# Mutating a minibinder against a bacterial Fe2OG dioxygenase domain-containing protein

Target sequence: MKDIPDLFSLHPRPVSIPLDNGMLNYYPAFLQPAECGQYTCQLKTEINWKQENLRIFGKSYLTPRLTAWYGDTGAAYSYSGLKLSPEPWTPVLIQLRDMIVAATGCSFNSVLLNWYRDGNDSMGWHADDEKELGVNPVIASLSLGQERDFRFRRKDNHRKVFKVKLANGSLLVMGGSIQHFWQHALLKSAAIKGERINLTFRMIMAVNVHGR

Starting binder, 63 residues: DKEEKLEEIRKEIEEINEEYKKSSGNSNGKITLDEDGELSSTGSSPLLIQQYQIIQDILDEIR

Here is the predicted structure of the unmutated complex.
């Protein structure tokens, strides 16, 4: 037998999840369980986690998760009016990004991290449809820890709903027109006691760039 | 009562959208409450998503 590399040992092939309008590819075992525990511990220690405050009707609320934003410094400054600046990439985030780049063939200049401490932490319905992400963004979502139901619903018919179980060590890649036609959410679930860290890799593009 | 609460919610949404527009510049993120009473948001801003969820919870309480 010749020394042909085992392509299946590099990255499992994704499962294509059927949907109208868009592309949704799921890697159920992108990371091995031992790697997940090590990355989870490292991210909890190294990431500058914060819980934002906001005011609604004069009352203060804490966001229902911890967050952090990392990425290329230049990307933040190329957006007209962009207020937030990401923190510089860390070695662990570069390592995870490079694994995802190798599996997807796509480039990413930012990562948004969300830490859901238990099932009471959540993320409401939304789409990643900002102009800064381009027309058909490719977005890679890496999950560590507690499996959670990640729901999609059609923008034009909220009764058209499906879910994907985002397992520990899984990667979900959203592409094509999905952000134009679908919203997604991670809803509260009182029965869930475990924590989950999600890393969402995106390419933030220059808006209104005149051929530069 | 319910109509008055909805009016207060619409005014709060306007304030949220104006503040986000000032802080984010050219981003198209916003929260919308449509004629059928359905709440939606555009964009992936962590703060807008949280504000959306809090408003959704309030709407669920009055329904």
């Amino acid at each position: 037998m010749k020394d042909i590399p085992d392509l299946f040992s590099l990255h499992p092939r994704p499962v294509s999840i059927p949907l109208d309008n868009g592309m949704l590819n799921y890697y159920p075992a992108f990371l091995q369980p031992a790697e997940c525990g090590q990355y989870t511990c490292q991210l909890k220690t190294e990431i500058n986690w914060k819980q934002e405050n906001l005011r609604i009707f004069g009352k203060s609320y804490l966001t229902p998760r911890l967050t952090a934003w990392y990425g290329d410094t230049g990307a933040a400054y190329s957006y007209s009016g962009l207020k937030l600046s990401p923190e510089p990439w860390t070695p662990v985030l570069i390592q995870l990004r490079d694994m995802i780049v190798a599996a997807t063939g796509c480039s990413f200049n930012s990562v948004l991290l969300n830490w859901y401490r238990d099932g009471n932490d959540s993320m409401g319905w939304h789409a990643d449809d900002e102009k800064e992400l381009g027309v058909n963004p490719v977005i890679a979502s890496l999950s560590l820890g507690q499996e959670r139901d990640f729901r999609f619903r059609r923008k034009d018919n909220h009764r058209k709903v499906f879910k994907v179980k985002l397992a520990n060590g899984s990667l979900l890649v959203m592409g094509g027109s999905i952000q134009h036609f679908w919203q997604h959410a991670l809803l509260k679930s009182a029965a869930i006691k475990g924590e989950r860290i999600n890393l969402t890799f995106r390419m933030i593009m220059a808006v209104n760039v005149h051929g530069r | 009562d319910k109509e008055e609460k909805l009016e207060e919610i619409r005014k709060e949404i306007e304030e949220i959208n104006e503040e986000y527009k000032k802080s984010s510049g050219n981003s198209n993120g916003k929260i919308t409450l449509d004629e059928d009473g359905e709440l939606s948001s555009t964009g992936s801003s962590p703060l807008l998503i949280q504000q959306y969820q809090i408003i959704q919870d309030i709407l669920d309480e009055i329904r």

At the outset, the binder's helix 1 rests against target I56 and F57. Helix 2 spans two target patches, one from L54 to R65 and the other around M123 to H126. Strand 2 and the following loop run alongside the target from W125 to the acidic D128, D129 and E130.

All structures and effects on binding described here are computational predictions, not measurements.

## Helix 2 and strand 2

Q: What does I54->V do in the binder's helix 2?

A: Predicted affinity stays about the same. Isoleucine lies against target I56 and Y61, and valine keeps both partners while also meeting target L54. This hydrophobic patch seems to accept either branched side chain. The starting design remains the running best.

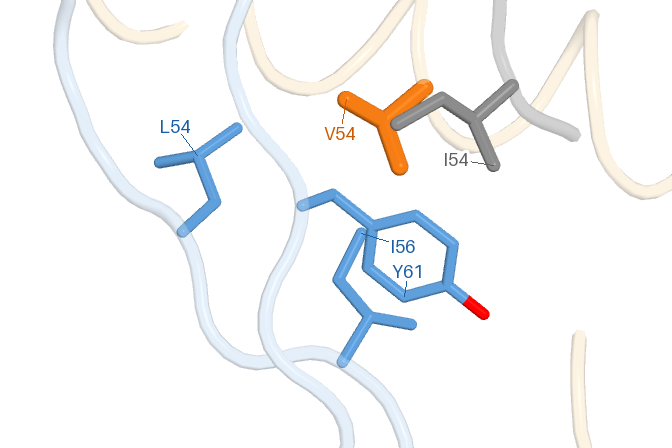
I54->V beside target L54, I56 and Y61, with the old side chain gray, the new one orange and target residues blue. The close-ups each come from a single predicted structure, whose polar contacts are dashed; the text follows the consensus of the predictions, so the two can differ.

Q: How does I49->K, also in helix 2, fare?

A: This variant is predicted to bind far more weakly and is dropped. Binder I49 nestles against target M123, G124 and H126. With lysine, the binder cannot be placed reliably, so its new contacts are unknown. A likely cause is the cost of burying a charge where a nonpolar side chain used to fit.

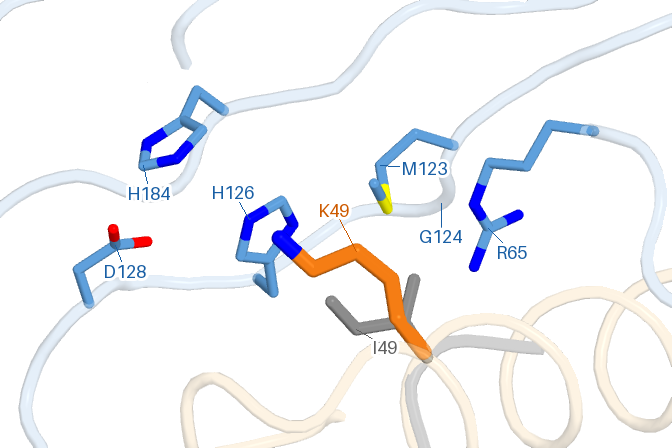
I49->K laid onto the earlier design's pose, near target R65, M123, G124 and H126.

Q: What follows from S41->L in the binder's strand 2?

A: It is expected to enhance affinity. Serine's hydrogen bond to the backbone of target W125 gives way to leucine packing against target H126, and binder N28 gains contact with target K131. Covering the histidine may be worth more than a hydrogen bond that water could also supply. The running best now carries L41.

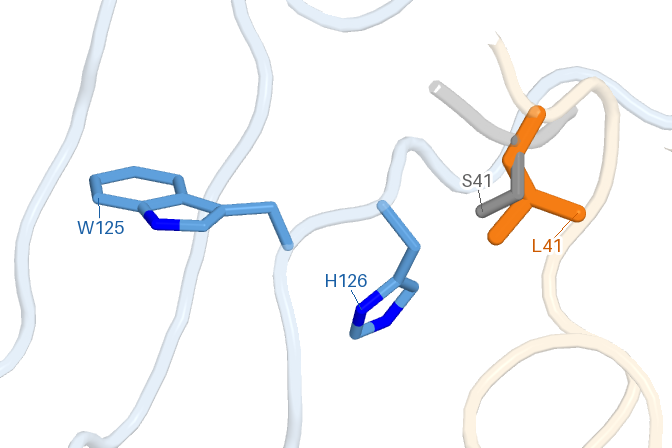
S41->L with target W125 and H126.

## Where the helices meet the target

Q: What happens with I9->P in the binder's helix 1?

A: Binding is predicted to weaken, so I9 stays. Both residues contact target F57. Elsewhere, binder E8 settles against F57 and binder L47 loses target S80. Since the local contact survives, the backbone is the likelier problem: proline lacks the amide hydrogen that a helix uses for hydrogen bonding.

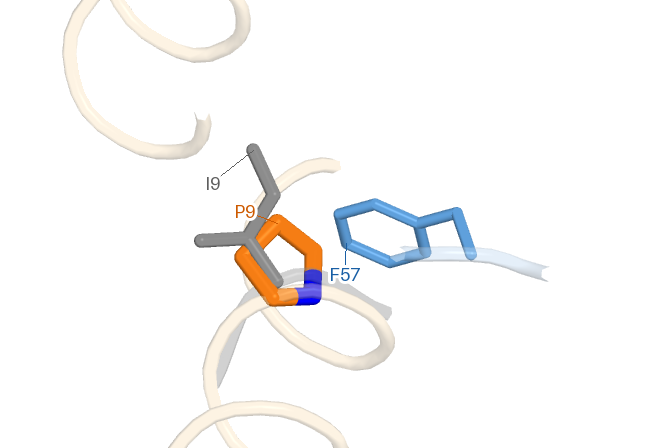
I9->P next to target F57.

Q: And L47->F in helix 2?

A: A large reduction in affinity is expected, and the variant is set aside. Leucine contacts target L54 and S80, whereas phenylalanine only grazes target Y79. Binder N28, I49 and Q50 also lose their packing against target K131, G124 and P64, respectively. The rigid ring probably fits poorly enough to disturb the wider interface.

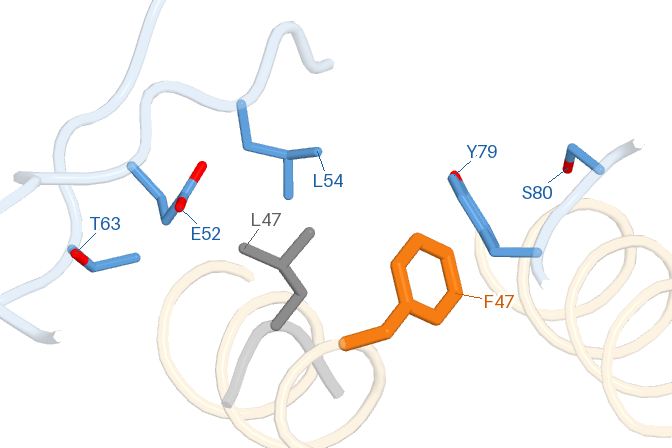
L47->F among target E52, L54, T63, Y79 and S80.

Q: What do E8->Q and I9->V do together in helix 1?

A: They leave predicted binding essentially unchanged, and neither is carried forward. Binder position 8 only brushes target F57 as either glutamate or glutamine, and valine leans on that ring as isoleucine does. A smaller hydrophobic residue thus appears acceptable at position 9, at least in this pairing.

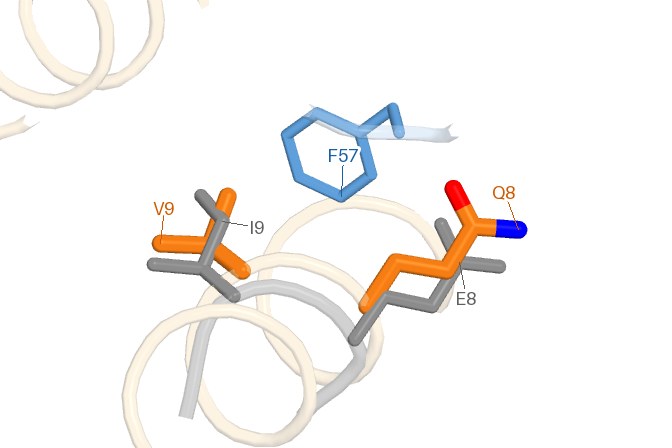
E8->Q and I9->V around target F57.

Q: How does the binder respond to Q50->T in helix 2?

A: It is predicted to bind more tightly. Threonine preserves glutamine's packing against target L54, T63 and P64 and adds a hydrogen bond to target R65, although binder L47 loses target S80. With a methyl and a hydroxyl close to the backbone, threonine seems suited to this partly polar spot. T50 joins L41 in the running best.

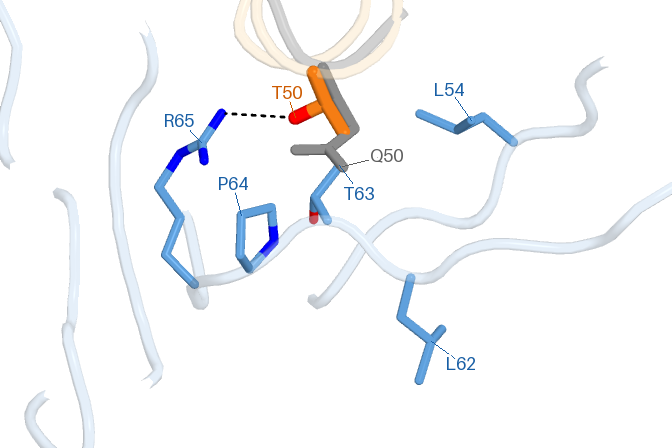
Q50->T with target L54, T63, P64 and R65.

## The loop and the rim of the interface

Q: What is the effect of G43->A with S44->A, in the loop before helix 2?

A: The pair is expected to reduce affinity sharply and is not kept. The backbone of binder G43 hydrogen-bonds to target D129, while A43 merely skims target H126 through E130. Binder S44 rests on target D128 and hydrogen-bonds to E130 and R202, but A44 retains only a backbone bond to E130.

New bonds from binder Y20 and S27 to target E130, and packing of binder T42 on target D129, do not make up the difference. Glycine's flexibility, serine's hydroxyl or both may matter, as this variant cannot separate them.

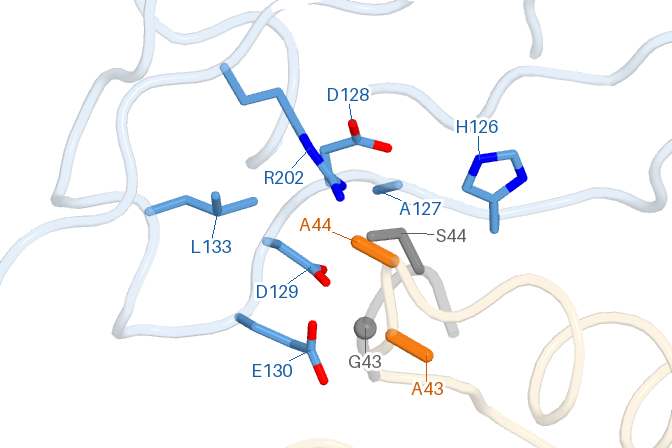
G43->A and S44->A near target H126 through E130 and R202.

Q: What comes of Y52->F in helix 2?

A: Predicted affinity falls, and tyrosine stays. In the running best, binder Y52 makes only glancing contact with target W125 and R153, whereas phenylalanine packs against target G124 and W125. Packing therefore does not explain the result. The missing hydroxyl might, since Y52 hydrogen-bonds to target R153 in the starting design.

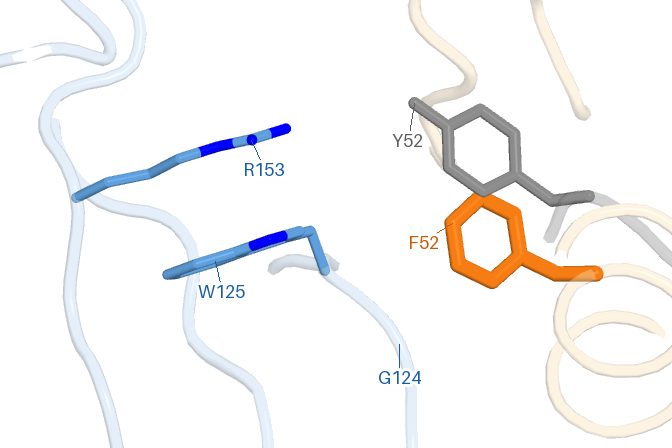
Y52->F beside target G124, W125 and R153.

Q: What about E8->Y in helix 1 together with Y52->W in helix 2?

A: Much weaker binding is predicted, so both are discarded. Binder position 8 lies against target F57 before and after. At position 52, tyrosine's faint contacts with target W125 and R153 become a faint contact with R153 alone. These small differences do not account for the loss, and neither mutation can be singled out.

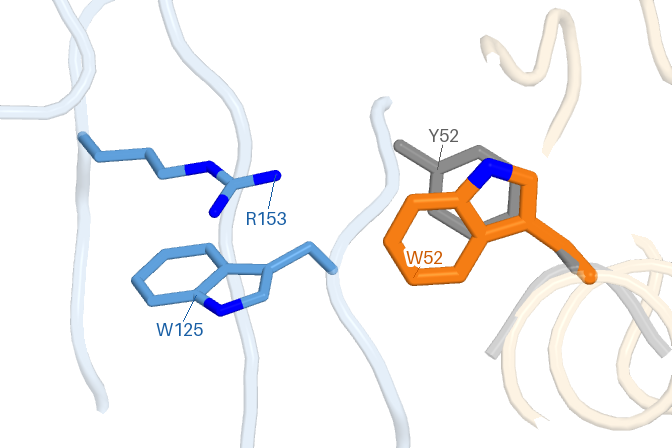
Y52->W with target W125 and R153.

Q: How does S24->M in helix 1 turn out?

A: It is expected to reduce affinity, leaving the running best unchanged. Serine scarcely reaches target S80, while the longer methionine packs against target Y79. The contacts offer no clear reason, but they show that added hydrophobic contact need not improve a design.

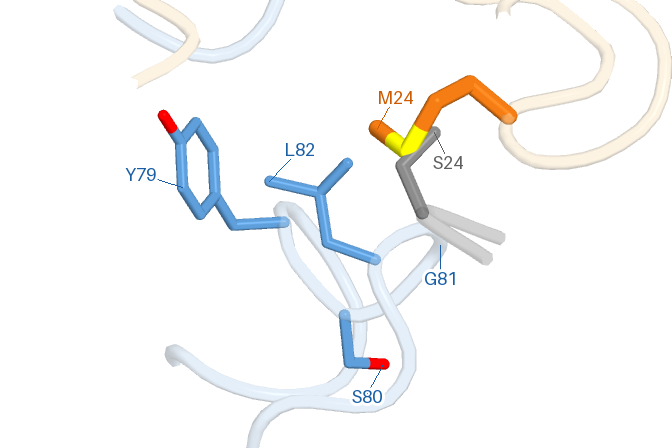
S24->M near target Y79, S80, G81 and L82.

## Helix 2 and the loop after helix 1

Q: What does T50->A do in helix 2?

A: The variant is predicted to bind more weakly, so T50 is retained. Alanine keeps contact with target T63 but gives up target L54, P64 and the hydrogen bond to R65. Taken with the glutamine comparison, this suggests that the position benefits from packing and hydrogen bonding together.

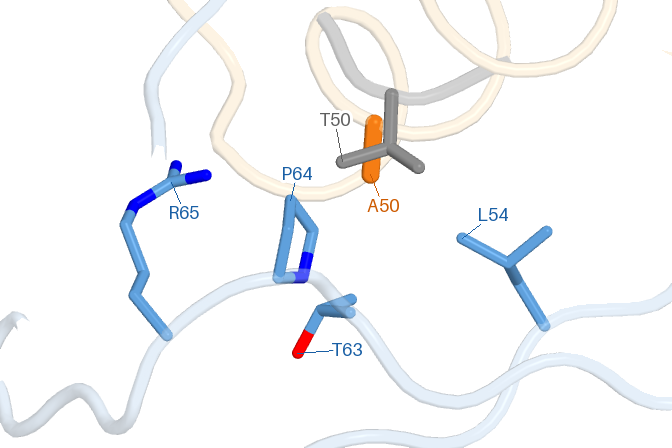
T50->A among target L54, T63, P64 and R65.

Q: What happens when N28->S, in the loop after helix 1, is paired with Q53->D in helix 2?

A: Tighter binding is predicted, and both mutations enter the running best. Like asparagine, serine packs against target K131 and hydrogen-bonds to its backbone, but it also bonds to target E132 through both side chain and backbone. Binder position 53 hardly meets target G124 in either form. Meanwhile, binder P46 gains packing against target L112 and M123. The bonds to E132 are a plausible cause, though neither mutation is tested alone.

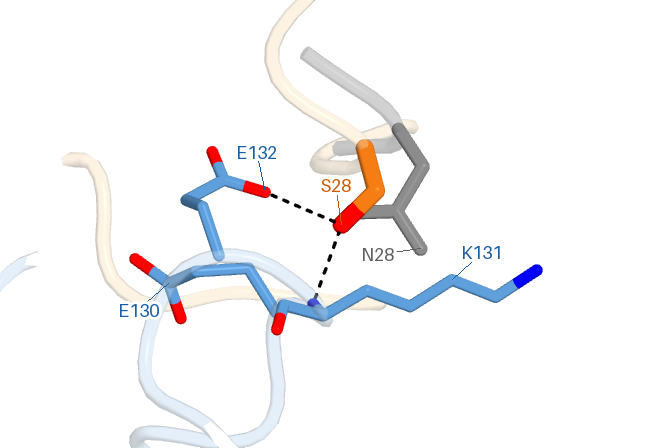
N28->S with target E130, K131 and E132.

Q: How does I49->M in helix 2 compare?

A: It is expected to reduce affinity greatly and is not adopted. Methionine still contacts target M123 and H126 but loses G124, and the binder moves on the target. Binder E38 gains a salt bridge to target R153 and a hydrogen bond to H158, and binder Y52 meets target G124. However, binder E12 loses its hold on target F57, and binder S28 its bond to the backbone of target K131. Alongside the lysine result, this suggests that isoleucine's compact, branched shape matters as well as its hydrophobicity.

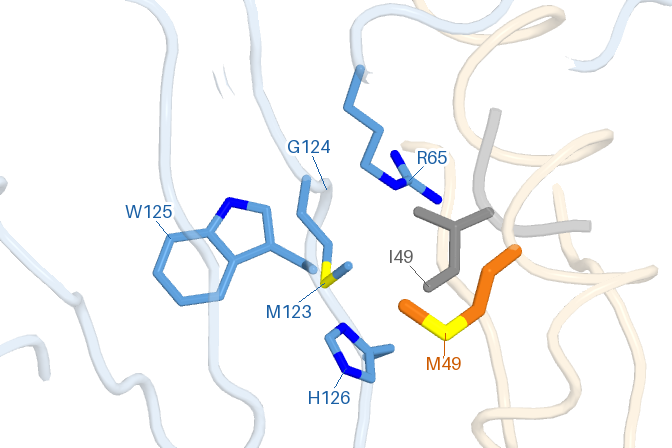
I49->M beside target R65 and M123 through H126.

Q: What results from combining Y52->F and I54->V in helix 2?

A: The combination is predicted to bind far more weakly, and the running best stands. Binder Y52 now has no consistent partner, while F52 lies against target G124 and W125. At binder position 54, valine keeps target Y61 but exchanges I56 for L54 and T63.

The binder repositions, and its E38, L47 and D53 gain contacts with target R153, Y79 and P64, respectively. Hydrogen bonds from binder E12 to target F57 and from binder P46 to target R65 disappear, as does P46's packing on target M123. In earlier designs, I54->V alone is neutral and Y52->F alone unfavorable, so the larger loss may reflect their pairing or the changed background.

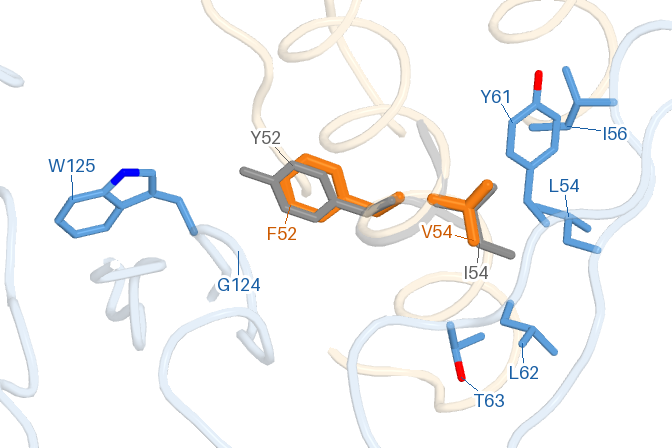
Y52->F and I54->V, with the old binder laid onto the new pose, near target L54, I56, Y61, T63, G124 and W125.

## The whole interface

The overall best carries N28->S, S41->L, Q50->T and Q53->D. It is predicted to bind far more tightly than the starting design, and its interface is modelled with confidence.

Final binder: DKEEKLEEIRKEIEEINEEYKKSSGNSSGKITLDEDGELSLTGSSPLLITQYDIIQDILDEIR

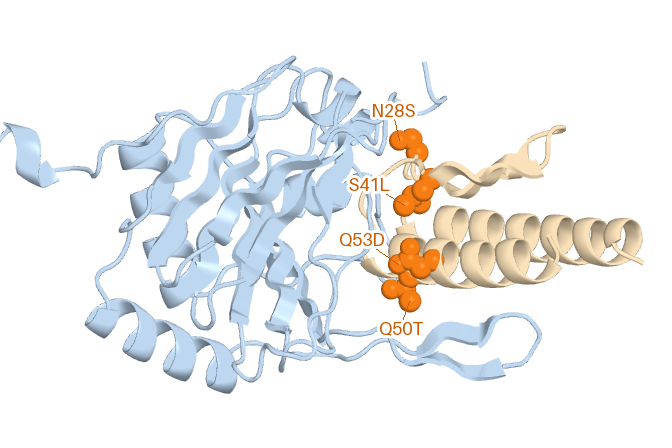
The final complex, with the target pale blue, the binder pale orange and side chains that differ from the start as orange spheres.

The predictions favor a binder that covers the target's hydrophobic patches with aliphatic side chains. Binder I9, I54 and I58 cover target I56, F57 and Y61, while L47 meets target L54. At the M123 to H126 patch, they favor isoleucine at binder position 49 and leucine at 41. Valine appears tolerable at 9 or 54 in some settings, with no predicted gain.

At polar sites, the predictions favor small residues that form hydrogen bonds. Binder T50 and the backbone of P46 engage target R65, and binder G43 and S44 fit against target D128 to E130 and R202. Binder S28, introduced together with D53, engages target K131 and E132. The longer E12 ties helix 1 to the backbone of target F57.

The predictions disfavor proline at binder position 9, lysine or methionine at 49, phenylalanine at 47, methionine at 24, alanine at 50 and paired alanines at 43 and 44. They also favor keeping tyrosine at 52, despite its sparse contacts. In these variants, new contacts that come with a shifted binder and lost hydrogen bonds are a poor trade.